# Mutational analysis of a nanobody designed against a DUF458 protein

The target was a DUF458 domain-containing protein from Thermotogaceae.

Target sequence: MKNPTYGNVDIEAVREIIQDFNDGNPSKIYIGTDSDARDGVVTFATALVVYKIGIGATYFYTLKRERKHYDIFSRLFEETYLSLEMASFAKEMLQLYHPEIHIDVGYNGASRDVLSSVVGYVKGMGYSYKLKPWAFAATKVAHRHTK

Starting nanobody, numbered sequentially along the chain: EVQLLESGGGLVQPGGSLRLSCAASGFTLSKKVMSWVRQAPGKGPEWVSGILSKRGSTYYADSVQGRFTISRDNSKNTLYLQMNSLRAEDTAVYYCARGLGYDISDDGPSLPWISRGQGTLVTVSS

Predicted structure:
């Protein structure tokens, strides 16, 4: 797992950084994935964001690179799946419960069937969600690391 | 309440060494993630090194890796930066800082720090 300042960090370093950032006051947790395709390679970036409103954030990310073609639906589904895997990791390994899942799609940006499928997946796993334009963990934080 | 006081800066020749100190008061330094940040004339702040609270794991910017060493003395509540093999590009005001966060609501990350001292000037003359 990576932090934009420290680089590669192990799970104990992640715990220490989050504990210090929280400073006794729990933060909100946001998780989002974005992807970029270049030269036949798709890079997925998944961000775990620890955020204090009015103060700032710290965050961690993972990268997954694949030489594979994705259509629009399969790419959005893979992004959603990677975010849900991060949510499971945050719960199991970091005791961070109830993250909000950010999905890189707008209410008008996909067919009703596609939107229903990805939203249903997130809700079926028991998580809250946000879409564009509120999905900053995907559209801004994860997006920075797709290149 | 919370105070950070940097010292140990000065004029050195390239290849020389300096040890910076940061005396902390109003909090226990070993219970916080601490950093050194520098600002060269006419440039924005640059993170240099950090030390975590529990295990004391250390981290360095690529530009200083292998030349600088961050440490702390918990009995003196003091943070240190040992700077070796100094170069002209290391010329800056050096600050110790408590905390590290990002603004994620805008067009890019910023590197805010929660509190810092007044800084100590390091000049490396070539």
């Amino acid at each position: 797992m990576k932090n934009p300042t420290y680089g590669n960090v192990d799970i104990e370093a992640v715990r220490e950084i989050i504990q210090d950032f929280n400073d006794g006051n729990p933060s909100k947790i946001y998780i989002g994935t974005d992807s970029d395709a270049r030269d036949g390679v798709v890079t997925f970036a998944t961000a775990l964001v620890v955020y204090k409103i009015g103060i700032g954030a710290t965050y961690f990310y993972t990268l997954k690179r694949e030489r594979k073609h994705y259509d629009i639906f399969s790419r959005l589904f893979e992004e959603t799946y990677l975010s849900l895997e991060m949510a499971s990791f945050a719960k199991e390994m970091l005791q961070l419960y109830h993250p909000e899942i950010h999905i890189d799609v707008g209410y008008n940006g996909a067919s009703r069937d596609v939107l229903s499928s990805v939203v249903g997946y997130v809700k079926g796993m028991g998580y809250s969600y946000k879409l564009k334009p509120w999905a900053f963990a995907a559209t801004k934080v994860a997006h920075r690391h797709t290149k | 309440e919370v105070q950070l006081l940097e010292s140990g800066g000065g004029l050195v020749q390239p290849g020389g060494s300096l040890r910076l100190s940061c005396a902390a008061s109003g909090f226990t330094l070993s219970k916080k993630v601490m950093s050194w940040v520098r600002q060269a004339p006419g440039k924005g702040p640059e993170w240099v090194s950090g030390i975590l609270s529990k295990r004391g794991s250390t981290y360095y910017a690529d530009s200083v890796q292998g030349r600088f060493t961050i440490s702390r003395d918990n009995s003196k509540n003091t943070l240190y930066l040992q700077m070796n093999s100094l170069r002209a590009e290391d010329t800056a005001v050096y600050y110790c800082a408590r905390g590290l966060g990002y603004d994620i609501s805008d067009d890019g990350p910023s590197l805010p720090w929660i509190s810092r001292g007044q800084g100590t000037l390091v000049t490396v003359s070539s």

All structures and binding effects described here were computed, and none was measured experimentally.

## Arg55 to Lys, Tyr59 to Leu and Asp106 to Gln

These mutations made predicted binding far weaker than in the starting design, the initial template. In the binder's CDR2, Arg55 had formed salt bridges with target Asp10 and Glu16, and Tyr59 had rested against target Tyr6 and Val9. Asp106 in CDR3 had only grazed target Arg144. The variant could not be placed reliably, and no single mutation could be blamed.

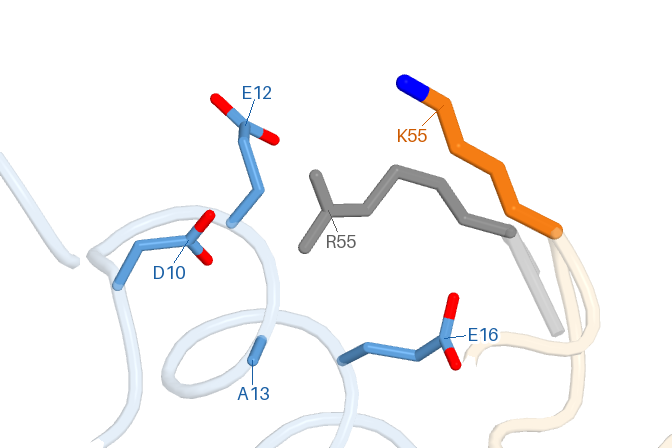
Arg55 to Lys, with the old side chain gray, the new one orange, and target Asp10, Glu12, Ala13 and Glu16 blue. Throughout, dashed lines are the polar contacts of just the one model drawn; the description keeps to bonds found in a majority of the models.

## Leu52 to Ile

For the Leu52 to Ile variant, the computed verdict was an impaired binder. This CDR2 leucine had lain against Ala13, Glu16 and Ile17 of a target helix. Isoleucine kept the latter two and reached target Tyr6 but lost Ala13, suggesting that branching nearer the backbone fitted the helix less well.

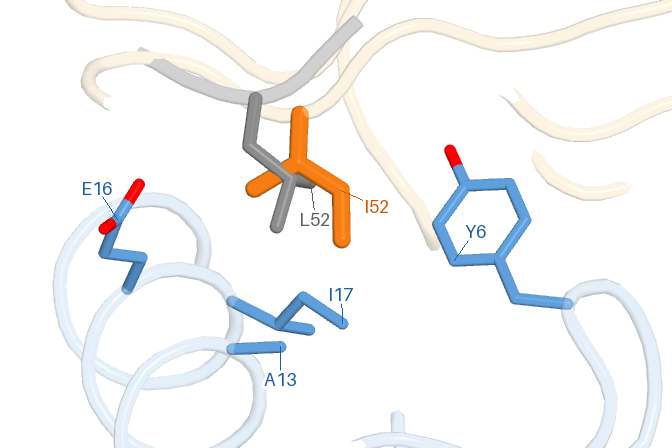
Leu52 to Ile beside target Tyr6, Ala13, Glu16 and Ile17.

## Tyr102 to Pro

Versus the template, the Tyr102 to Pro variant was predicted to be much the weaker binder. The CDR3 tyrosine had contacted target Pro4, Thr58 and Tyr59, hydrogen-bonded to Thr5, and paired its backbone with that of Ala57 in a target strand. No dependable pose emerged. Proline lacks an amide hydrogen and restricts the backbone, so it plausibly disrupted this pairing.

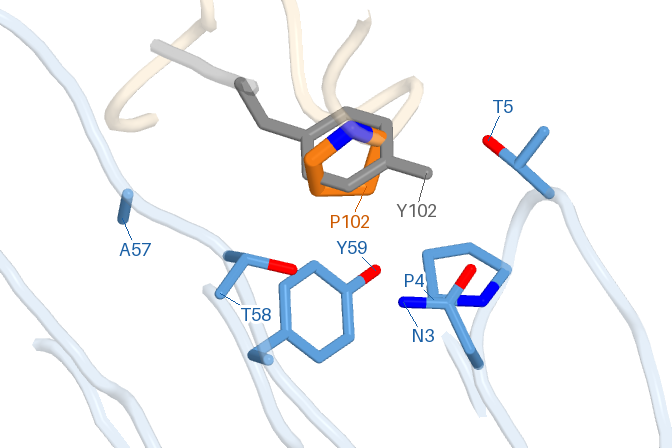
Tyr102 to Pro, superimposed on the template's pose, with target Pro4, Thr5, Ala57 and Tyr59.

## Arg55 to Leu, Ile104 to Val and Leu111 to Ser

This combination greatly weakened predicted binding. It removed the charge of binder Arg55 and shortened Ile104, which CDR3 had set among the hydrophobic target residues Tyr51, Ala57, Phe136 and Val141. Binder Leu111 had scarcely reached target Thr5. The first two changes seemed the likelier causes, but there was no trustworthy structure to inspect.

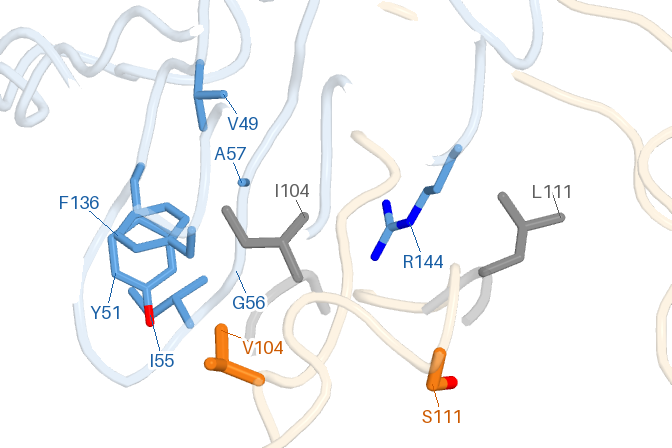
Ile104 to Val and Leu111 to Ser, overlaid on the template's pose, near target Tyr51, Ile55, Ala57 and Phe136.

## Val33 to Asn, Ser53 to His and Asp106 to Trp

Next to the template, this variant was expected to bind worse. In CDR1, Asn33 stayed against target Asp20 but traded valine's backbone hydrogen bond to that residue for a bond to the backbone of target Glu16. In CDR2, His53 lost serine's backbone bond to Glu16, while Trp106 in CDR3 found no stable partner. Binder Leu52 gained target Tyr6, and binder Tyr102 lost target Thr58. The lost backbone bonds may have loosened the hold on the helix.

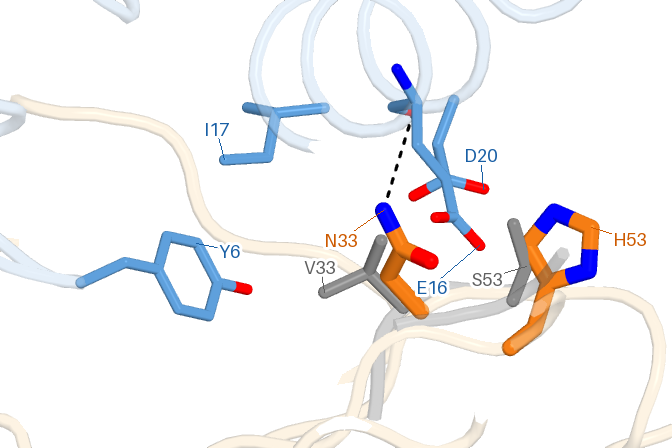
Val33 to Asn and Ser53 to His with target Tyr6, Glu16, Ile17 and Asp20.

## Arg55 to Asn

As modelled, Arg55 to Asn was a loss for binding. The short, neutral side chain gave up the salt bridges to target Asp10 and Glu16 and the contact with Glu12, merely brushing Glu16. A new hydrogen bond from binder Ser53 to Glu16 apparently did not compensate.

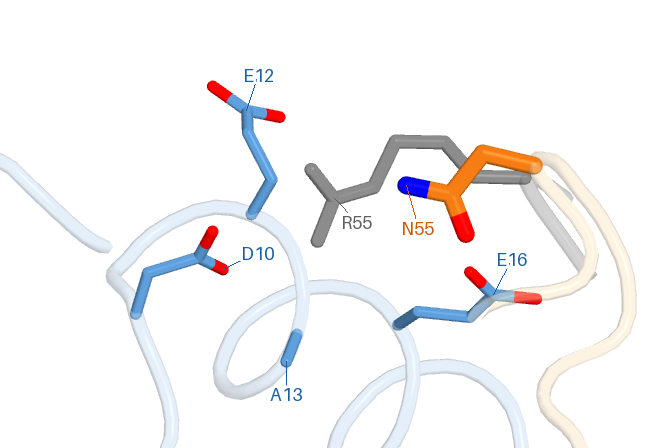
Arg55 to Asn facing target Asp10, Glu12 and Glu16.

## Arg55 to Tyr

Arg55 to Tyr made predicted binding weaker. Tyrosine preserved the packing against target Glu12, and binder Ser53 again gained a hydrogen bond to target Glu16, but the salt bridges were gone. Together with the asparagine result, this implied that the acidic patch favored positive charge over bulk alone.

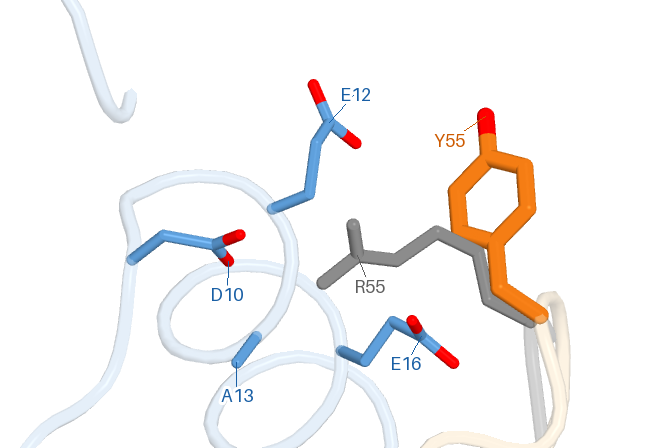
Arg55 to Tyr beside target Asp10, Glu12 and Glu16.

## Asp103 to Glu, Asp106 to Glu and Pro109 to Tyr

The predicted verdict on this CDR3 variant was impaired binding. All three original residues had only skimmed target Arg144. Glu103 made no lasting contact and Glu106 grazed target Lys140, whereas Tyr109 settled against target Pro4 and Arg144. However, binder Leu52 lost target Ile17 and binder Ile104 lost target Tyr51, so the new packing may have cost more valuable hydrophobic contacts.

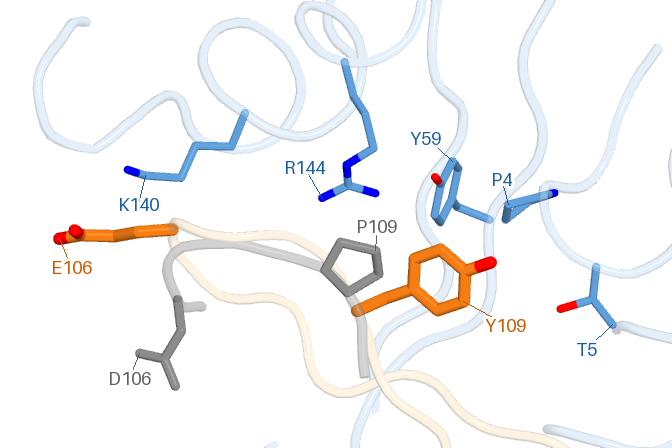
Pro109 to Tyr and Asp106 to Glu near target Pro4, Lys140 and Arg144.

## Arg55 to Glu, Leu100 to Ser and Tyr102 to Gln

Compared with the template, this variant was computed to be a far weaker binder. Its position on the target was unresolved. Glu55 would bring negative charge toward target Asp10 and Glu16, Ser100 would forfeit the CDR3 leucine's packing against target Thr5 and Tyr6, and Gln102 lacked the aromatic ring. Any of these could have contributed.

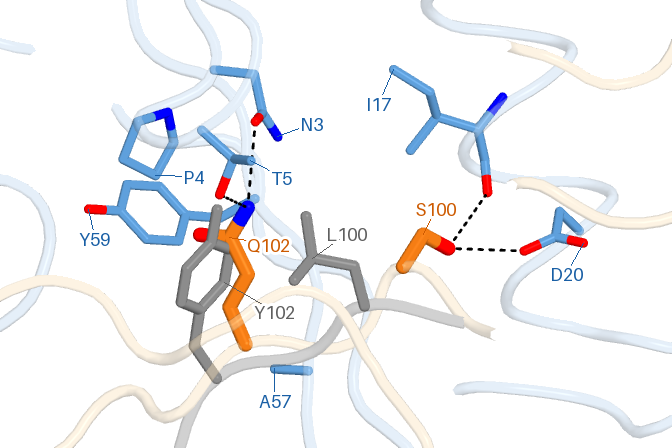
Tyr102 to Gln and Leu100 to Ser with target Pro4, Thr5, Ala57 and Tyr59.

## Tyr59 to Lys

Mutating binder Tyr59 to Lys sharply weakened predicted binding, leaving no credible pose. The ring had covered Tyr6 and Val9 in a target loop, a largely nonpolar surface that probably suited a flexible, charged side chain poorly. Loss of this ring might also have harmed the earlier variant containing Leu59.

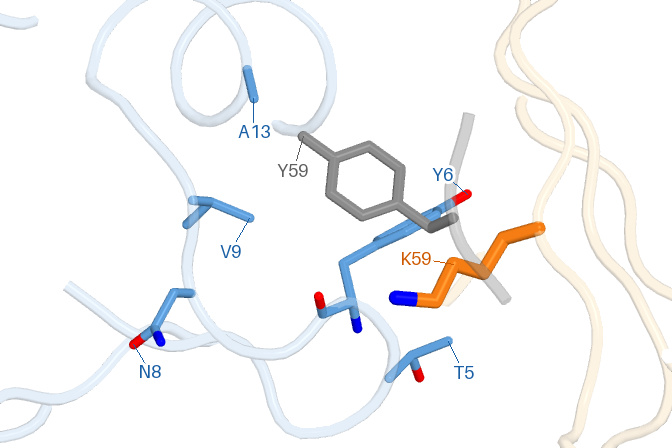
Binder Tyr59 to Lys beside target Thr5, Tyr6 and Val9.

## Lys32 to Arg, Asp107 to Gln and Ser110 to Ile

Relative to the template, this variant was predicted to bind better, and it became the new template. In CDR1, Lys32 had formed a salt bridge with target Asp23, whereas arginine, with its broader guanidinium group, bridged both Asp20 and Asp23. In CDR3, Gln107 leaned on target Arg144, where aspartate had made no persistent contact. Neither serine nor isoleucine at position 110 engaged the target steadily. The added contacts plausibly helped, although no mutation was tested alone.

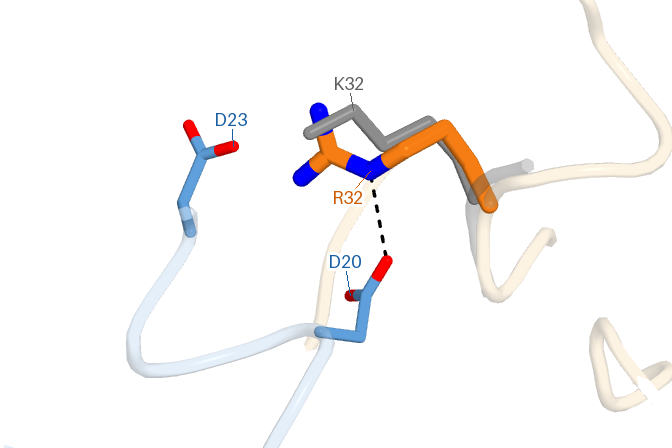
Lys32 to Arg with target Asp20 and Asp23.

## Leu100 to Trp, Tyr102 to Thr and Trp113 to Phe

On the predictions, these mutations were together roughly neutral for binding, and they were not retained. Trp100 kept target Thr5 but lost Tyr6. Thr102 preserved the backbone pairing with target Ala57 and contact with target Tyr59, while shedding tyrosine's other interactions, including hydrogen bonds to Asn3 and Thr5. Phe113 nestled against target Phe21 and Ile55, where tryptophan had hardly reached Ile55, and the backbone of binder Asp103 bonded to target Arg144. Gains and losses may have cancelled.

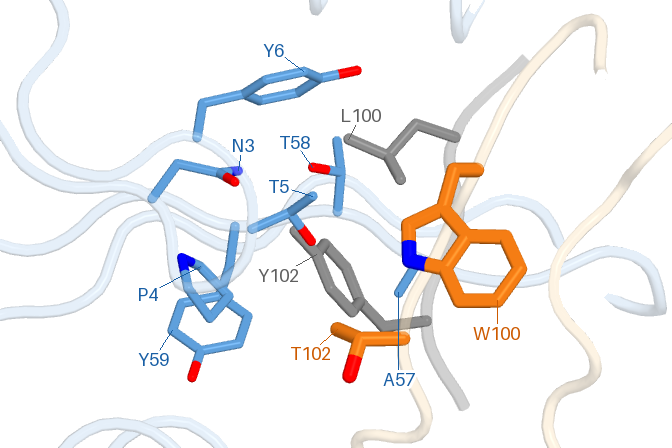
Tyr102 to Thr and Leu100 to Trp near target Asn3, Thr5, Tyr6, Ala57 and Tyr59.

## Ser53 to Pro

Ser53 to Pro made predicted binding stronger and was carried into the template. Packing against target Glu16 replaced serine's backbone hydrogen bond to that residue, and binder Ile110 gained contact with target Val141. Proline may have stiffened CDR2 in a shape that suited the helix.

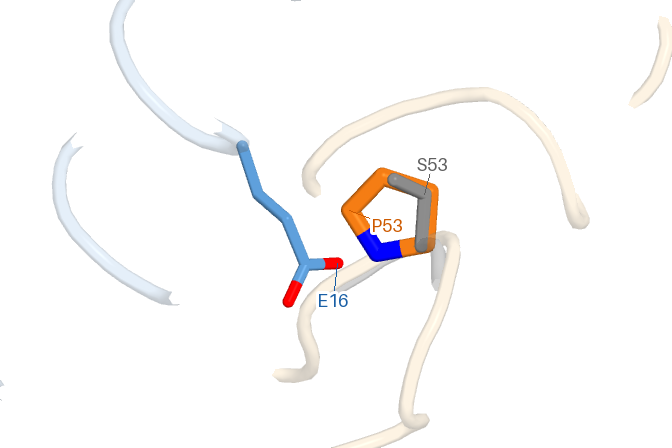
Ser53 to Pro beside target Glu16.

## Tyr102 to Phe

For Tyr102 to Phe, the modelled verdict was a poorer binder. Phenylalanine retained the backbone pairing with target Ala57 and contact with target Tyr59, but lost the hydrogen bonds to Asn3 and Thr5 and the packing with Pro4 and Thr58. Binder Leu52 and Ile110 also parted from target Tyr6 and Val141, respectively. The hydroxyl thus appeared to anchor the ring, and the similar losses with Thr102 had perhaps been offset by its accompanying mutations.

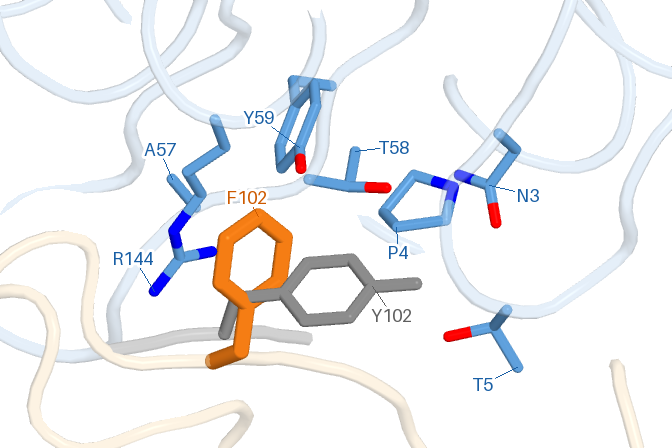
Tyr102 to Phe with target Asn3, Pro4, Thr5, Ala57, Thr58 and Tyr59.

## Val33 to Lys

Against the template, the Val33 to Lys variant was predicted to be by far the weaker binder. Valine had sat against target Asp20 and bonded to it through the backbone. Although lysine offered a complementary charge, no reliable complex emerged, possibly because the site could not accommodate so long a side chain.

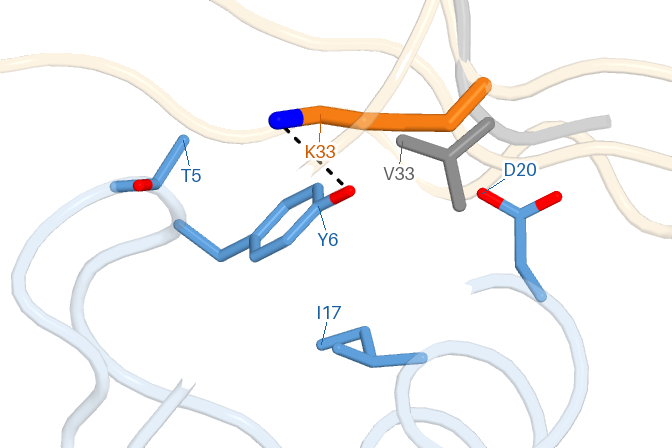
Val33 to Lys near target Thr5, Tyr6, Ile17 and Asp20.

## Pro53 to Glu

Pro53 to Glu severely weakened computed binding. A backbone hydrogen bond to target Glu16 returned in place of proline's packing, but binder Leu52 and Leu100 both lost target Tyr6. Because serine had made the same bond, repulsion from Glu16 probably added to any cost of losing proline's rigidity.

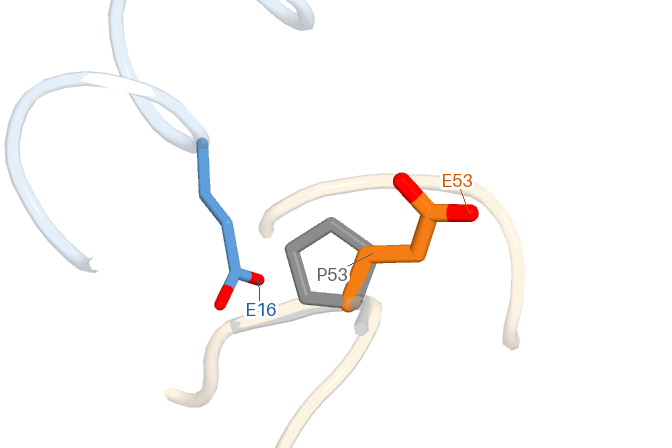
Pro53 to Glu beside target Glu16.

## The final design and the target's preferences

The best design combined Lys32 to Arg, Ser53 to Pro, Asp107 to Gln and Ser110 to Ile. It was predicted to bind far better than the starting nanobody, with a confidently modelled interface.

Final sequence: EVQLLESGGGLVQPGGSLRLSCAASGFTLSKRVMSWVRQAPGKGPEWVSGILPKRGSTYYADSVQGRFTISRDNSKNTLYLQMNSLRAEDTAVYYCARGLGYDISDQGPILPWISRGQGTLVTVSS

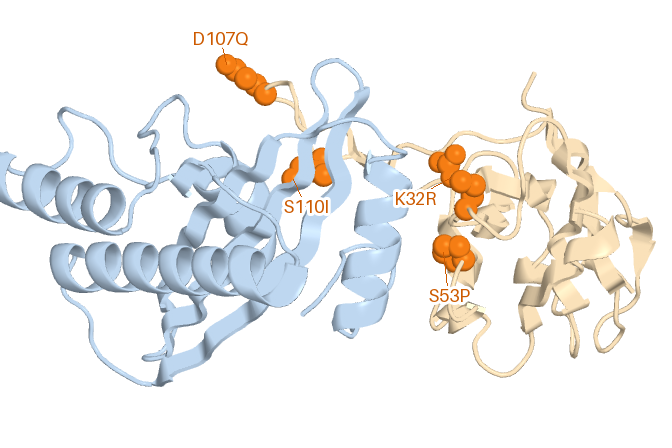
The final complex, with the target pale blue, the binder pale orange and the mutated side chains as orange spheres.

Along the target's acidic helix and its flanking loops, the predictions favored arginine at binder position 55 and, as part of a combined change, at 32. They also favored compact Val33, Leu52 and rigid Pro53 against that helix. The target's N-terminal loop was covered by the aromatic or hydrophobic binder residues Trp47, Tyr59 and Leu100. Binder Tyr102 linked that loop to a target strand through its hydroxyl, ring and backbone. Ile104 occupied a hydrophobic patch, and Ile110 lay along target Lys140, Val141 and Arg144, although neither was varied alone.

The predictions disfavored neutral replacements for Arg55, lysine at 33 or 59, isoleucine at 52, glutamate at 53, and proline or an uncompensated loss of the hydroxyl at 102.